Side-chain changes in a minibinder against a DUF4440 domain-containing protein

The target is a DUF4440 domain-containing protein from Actinomycetes.

Target sequence: MSTTEQQNTATDGPPAVQAIARITEAWANNDASAFASVFTEDATMILPGVYVKGREAIAEFMSKGYAGPYRGTRVTGTPVDVRVIGDDLTIVVTEGGVLMPGETEPDVSRRIKATWVVVRRGKSDWQLAAYHNAPAEQSA

Starting minibinder: DRAAALLRRALRRHRRRVDRLAPYLDPQALRIMRSFVEQAADAVEHARDPRERRRLIRKYSELVRDQSAFLDEVEREARAARR

The predicted pose of the binder on its target:
């Protein structure tokens, strides 16, 4: 039995799916500018032990990551809950994690759950206003 | 093989440094860096083709240097914050 929901292509589908695809593609290219461009100007990004406010700060944080620990990695994120709040706001929960070179699925120790707050900033312009992840399993 | 042995020693030193600096690293970076050491050791150990093995040794040696430069900055910042 498959554990993966059917996926739309990176450029098609709901705004939340498109935001995930844009982040995944930017990370695969280890491209901090492209990664940050998915976020609103005043967005927040929260990871365990990390709080970053603003698109520019997010770009700087990711640039350091791609120059060091994140270099050569990819990420996955599969929607497990999608809540459309209104015409301009969708909240998505994903399961996924960082892929080391050559992996197709994240090891249990790197699995996360994440909440994505996706907002419409123009007719077809959907951006990530807030991102927050946490480990999917408790660290010992 | 001398090159593989040198890399294994470098990976052990790198892992010890990562663990020592863990309080100054975000948990995601820490997990990735620990995973890197484990993956590198396994990949080189299990590569049977000599050309692929040499390629992997070069690749992981470069990555260790990159992560070491990142850790240099982390350590510098940690020392500055304590002053």
């Amino acid at each position: 039995m498959s554990t993966t929901e059917q996926q739309n292509t990176a450029t098609d589908g709901p705004p939340a799916v498109q935001a995930i695809a844009r982040i995944t593609e930017a990370w695969a290219n280890n491209d901090a500018s492209a990664f940050a461009s998915v976020f609103t100007e005043d967005a927040t990004m929260i990871l365990p032990g990390v709080y970053v406010k603003g698109r520019e700060a997010i770009a700087e944080f990711m640039s350091k990551g791609y120059a060091g620990p994140y270099r050569g990695t990819r990420v996955t994120g599969t929607p497990v809950d999608v809540r459309v709040i209104g015409d301009d706001l969708t909240i998505v929960v994903t399961e996924g994690g960082v892929l080391m070179p050559g992996e197709t699925e994240p090891d249990v120790s790197r699995r996360i759950k994440a909440t994505w707050v996706v907002v419409r900033r123009g007719k077809s312009d959907w951006q990530l206003a807030a991102y927050h992840n946490a480990p999917a399993e408790q660290s010992a | 093989d001398r090159a593989a042995a040198l890399l294994r020693r470098a990976l052990r030193r790198h892992r010890r440094r990562v663990d020592r600096l863990a309080p100054y690293l975000d948990p995601q970076a820490l997990r990735i860096m620990r995973s890197f050491v484990e993956q590198a050791a396994d990949a080189v150990e299990h590569a049977r083709d000599p050309r692929e093995r040499r390629r992997l040794i070069r690749k992981y040696s470069e990555l260790v240097r990159d992560q070491s430069a990142f850790l240099d900055e982390v350590e510098r910042e940690a020392r500055a914050a304590r002053r």

All structures and effects described here come from computation, and none was measured in an experiment.

The first variant changes the binder by M33→F/Q39→E/D66→N and scores below the starting design, which remains the incumbent. Originally M33 and Q39, in the binder's second helix, rest on target P69 and hydrogen-bond to the backbone of target P101, respectively. D66, in the third helix, forms a salt bridge with target R71. Asparagine gives up that charge pairing, but the variant cannot be placed reliably on the target, and no single change can be blamed.

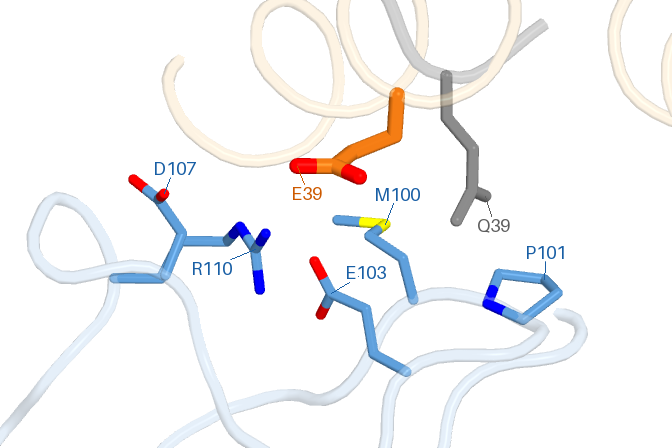
Q39→E near target M100, P101, E103, D107 and R110, with the old side chain gray, the new one orange and target residues blue. These views use one predicted model apiece and draw its polar contacts as dashes; the text counts only contacts that most of the models share.

With E77→F, in the binder's third helix, predicted affinity decreases. The glutamate only grazes target K64, and the phenylalanine variant has no dependable binding pose. An acid may suit the neighborhood of a lysine better than an aromatic ring does.

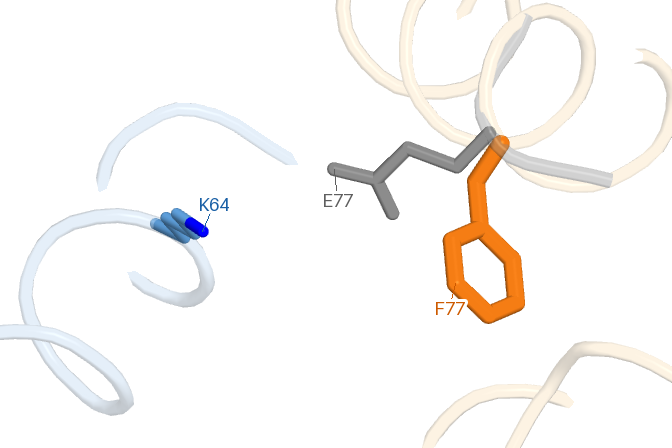
E77→F beside target K64, with the variant overlaid on the earlier design's pose.

E77→I is predicted to destabilize the complex greatly. The light touch on target K64 again gives way to an uncertain placement. Isoleucine has no ring, so the shared problem may be the exchange of a charged side chain for a hydrophobic one.

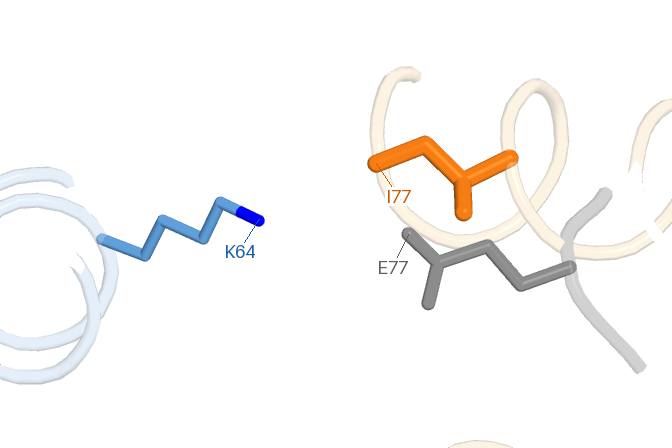
E77→I beside target K64.

The combination D26→L/F70→W/E77→Y scores far below the incumbent. Binder D26 normally lies in a loop against target V50, while F70, in the third helix, covers target G68 and P69. The variant alters both contacts and removes the acid near target K64. With no trustworthy pose, these effects cannot be separated.

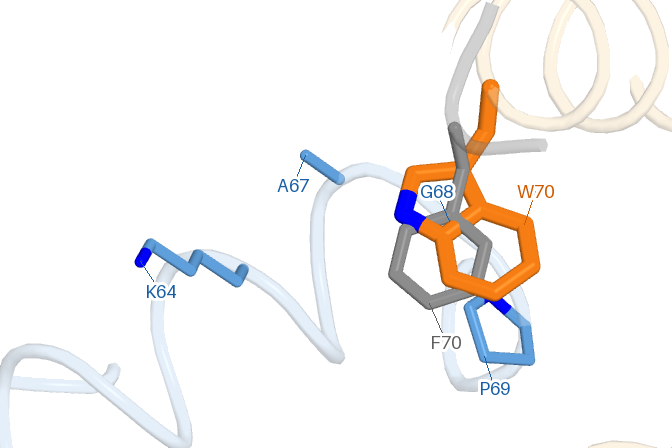
F70→W near target K64, A67, G68 and P69.

When F70→Q is made alone, the modelled interaction gets weaker. The phenylalanine offers a broad nonpolar face to the target's G68 and P69, a glycine and proline in a loop. A flexible, polar glutamine probably covers them less well, although its position is too uncertain to confirm this.

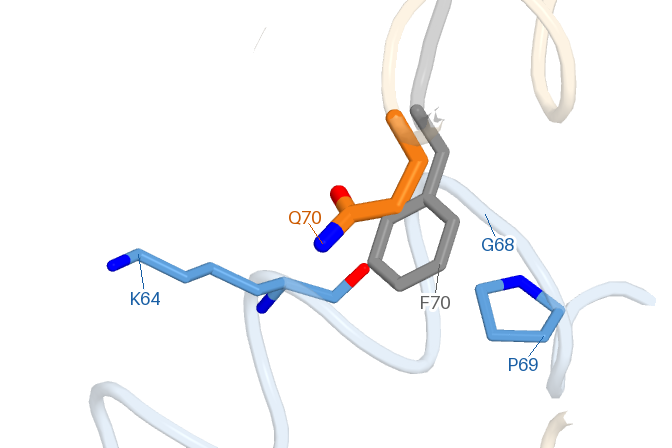
F70→Q near target K64, G68 and P69.

Predicted affinity decreases sharply with A29→V/Q39→N/D42→E, all in the binder's second helix. A29 sits against target P69, Q39 reaches the backbone of target P101, and D42 has no consistent partner. Valine adds a branch close to the helix backbone, and asparagine shortens the hydrogen-bonding arm. Either could matter, but no reliable pose emerges to show how.

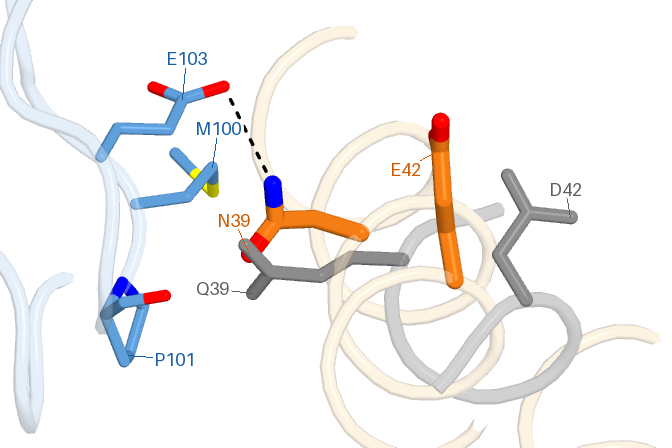
Q39→N and D42→E near target M100, P101 and E103.

I32→V, also in the second helix, scores above the starting design and becomes the incumbent. Valine keeps isoleucine's contacts with the hydrophobic patch of target Y70, V98 and M100. Meanwhile binder Q28 gains packing against target Y70 and V98 and a hydrogen bond to target N133. Removing a methylene group may let the helix settle more comfortably, so that a neighbor benefits.

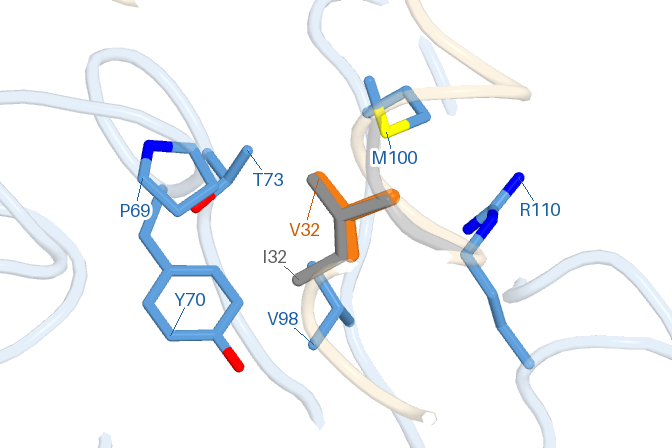
I32→V among target P69, Y70, T73, V98, M100 and R110.

On this background, E77→Y makes the modelled interaction much weaker. In the incumbent, binder E77 forms a salt bridge with target K64. Tyrosine cannot supply the negative charge, and the variant's placement is unreliable. As with phenylalanine and isoleucine, losing the acid is a plausible cause.

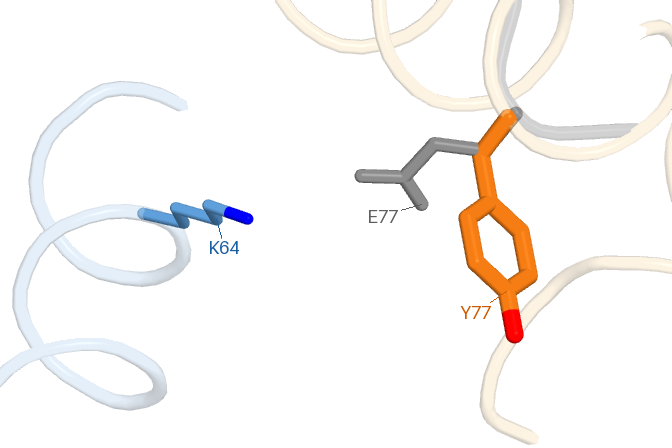
E77→Y beside target K64, with the variant overlaid on the earlier design's pose.

A29→M leaves predicted affinity about the same and is not kept. The binder's alanine touches only target P69, whereas methionine also reaches target F61 and Y70. There is evidently room for a long, flexible side chain in the model, but the added contact brings no clear gain.

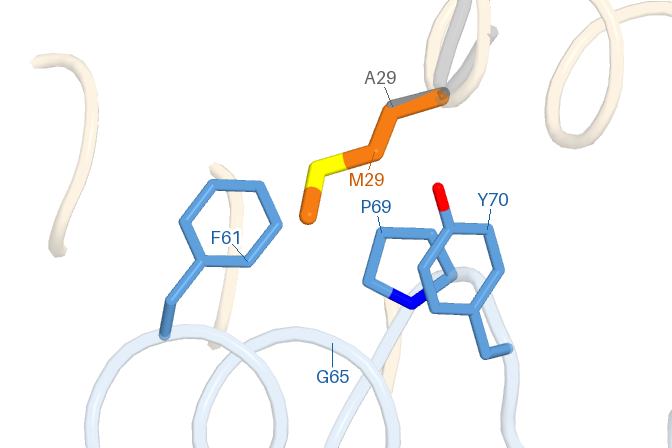
A29→M near target F61, G65, P69 and Y70.

Q28→D is predicted to destabilize the complex severely. This glutamine, early in the binder's second helix, hydrogen-bonds to target Y70 and N133 and lies against target Y70 and V98. Aspartate merely brushes target L47, P48, Y70, I112 and N133. It is probably too short to make the same bonds, and it puts a charge in largely nonpolar surroundings.

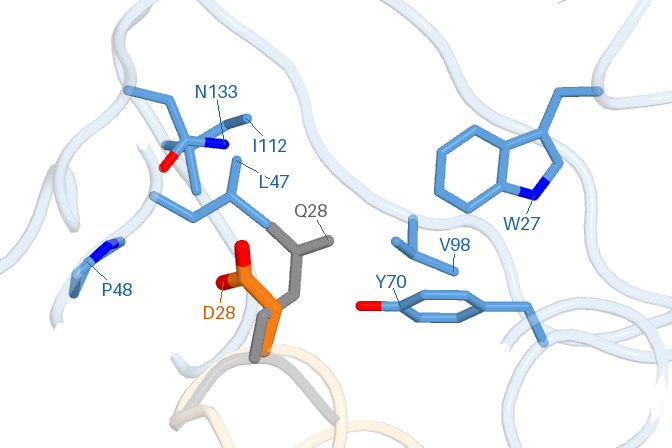
Q28→D among target W27, L47, P48, Y70, V98, I112 and N133.

With Q39→H, predicted affinity increases greatly, and this variant takes over as the incumbent. Histidine preserves the hydrogen bond to the backbone of target P101 and adds packing against target M100, P101 and E103. Binder F36 also comes to rest on target M100, although binder S35 loses its packing there and Q28 loses its packing on target Y70 and V98. The likely advantage is that an imidazole ring can both hydrogen-bond and present a flat surface to this target loop.

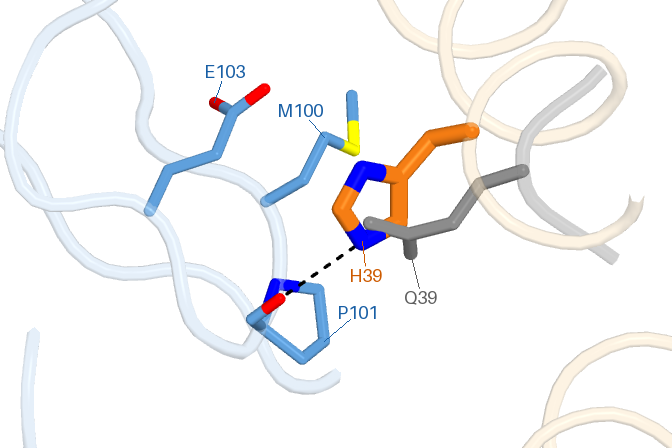
Q39→H against target M100, P101 and E103.

A29→M, now added to the design carrying V32 and H39, scores about level with the incumbent. Methionine again extends the contact from target P69 to F61 and Y70, while binder F36 loses its contact with target M100. Alanine stays.

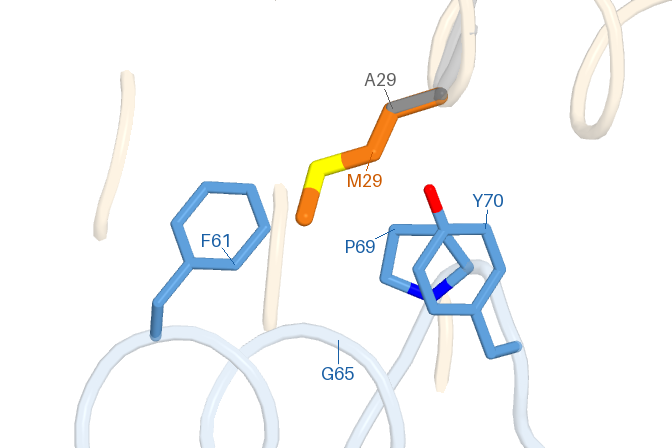
A29→M near target F61, G65, P69 and Y70.

S35→D/E38→P/D66→S is predicted to stabilize the complex, and all three changes pass into the incumbent. In the binder's second helix, S35 lies against target R110 and hydrogen-bonds to it. Aspartate keeps the packing, forms a salt bridge with that arginine and hydrogen-bonds to target S109, though it also approaches the like charge of target D107. At binder position 66, serine replaces the packing and salt bridge to target R71 with a hydrogen bond. Binder Q28 regains its packing on target Y70.

Neither glutamate nor proline at binder position 38 touches the target consistently, and proline usually strains a helix. The new charge pair with target R110 is an appealing explanation for the gain, but no variant tests these changes separately.

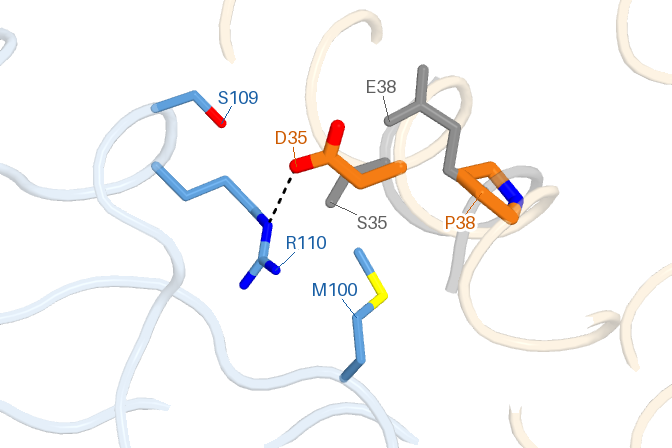
S35→D and E38→P near target M100, S109 and R110.

For A29→M/R31→Q/I57→V, the modelled interaction is essentially unchanged, so the incumbent stands. Methionine once more adds target F61 and Y70 to the contact with P69. At position 31 of the binder's second helix, glutamine lies against target S109 and R110 just as arginine does, suggesting that the positive charge is dispensable in this setting. Position 57, in the third helix, makes no steady target contact with either side chain. Binder Q28 loses its packing on target Y70.

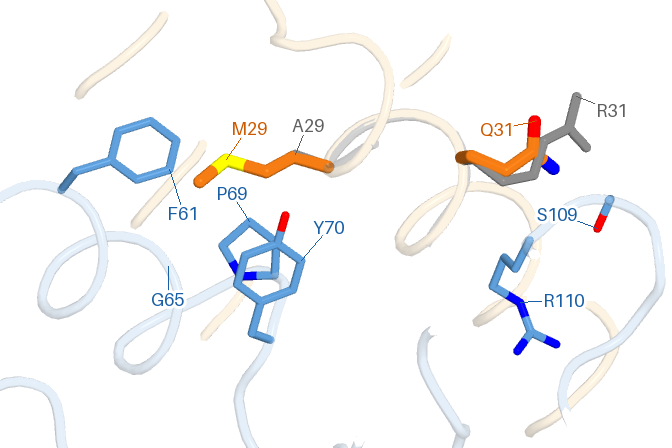
A29→M and R31→Q near target F61, G65, P69, Y70, S109 and R110.

A29→M/E45→R/I57→V also scores about the same as the incumbent and is set aside. Methionine makes its familiar contacts with target F61, P69 and Y70. Binder positions 45 and 57 have no lasting partner on the target before or after, which may be why even a charge reversal at 45 has no apparent effect in this combination.

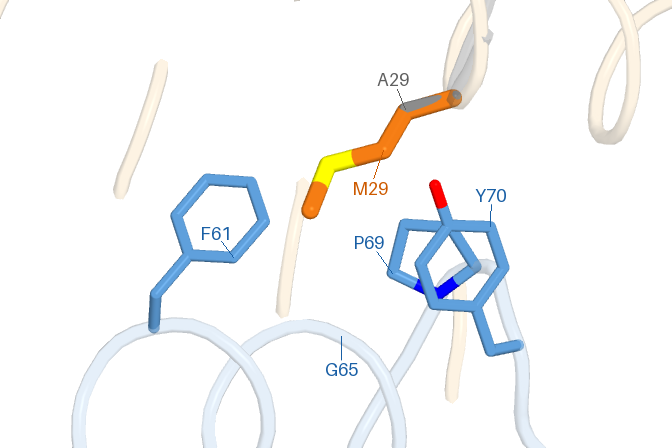
A29→M near target F61, G65, P69 and Y70.

L63→A/F70→I/E77→L, all in the binder's third helix, brings a large decrease in predicted affinity. In the incumbent, L63 leans on target R71 and F70 covers target G68 and P69, while E77 no longer has a steady contact. Shrinking the first two could remove useful packing, but the variant has no credible pose and the responsible change is unknown.

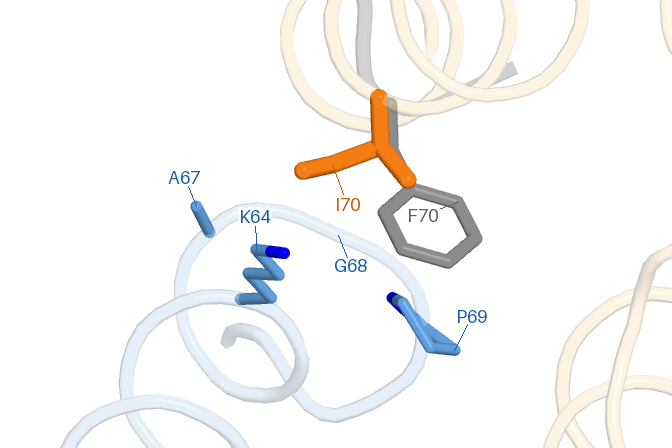
F70→I near target K64, A67, G68 and P69.

The best design overall carries I32→V/S35→D/E38→P/Q39→H/D66→S. It scores far above the starting design, and its interface is predicted with confidence.

Final minibinder: DRAAALLRRALRRHRRRVDRLAPYLDPQALRVMRDFVPHAADAVEHARDPRERRRLIRKYSELVRSQSAFLDEVEREARAARR

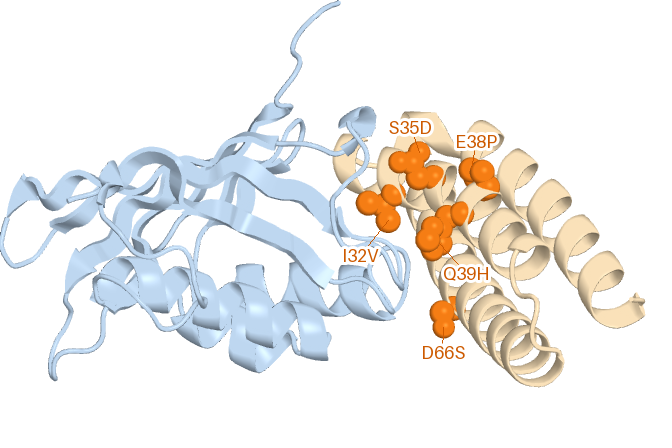
The whole final complex, with the target pale blue, the binder pale orange and side chains that differ from the start shown as orange spheres.

The predictions favor a binder whose second helix carries much of the interface. Position 28 suits a long, neutral hydrogen-bonding side chain, glutamine, directed at target Y70 and N133. Position 32 suits a compact hydrophobe, valine over isoleucine, on target Y70, V98 and M100. Position 39 suits histidine, which both bonds to and packs against the target loop around P101. Aspartate at 35 facing target R110 and serine at 66 facing target R71 are favored only as part of a set that includes P38.

Around target G68 and P69, the models favor keeping binder F70, with M33 and Q67 also resting on the proline and either alanine or methionine at 29. Binder D26, P27 and L63 add packing on target V50, P48 and R71, respectively, though their individual worth is untested. The predictions argue against aspartate at 28, glutamine at 70, and hydrophobic or aromatic replacements for E77, even though that glutamate's contact with target K64 comes and goes.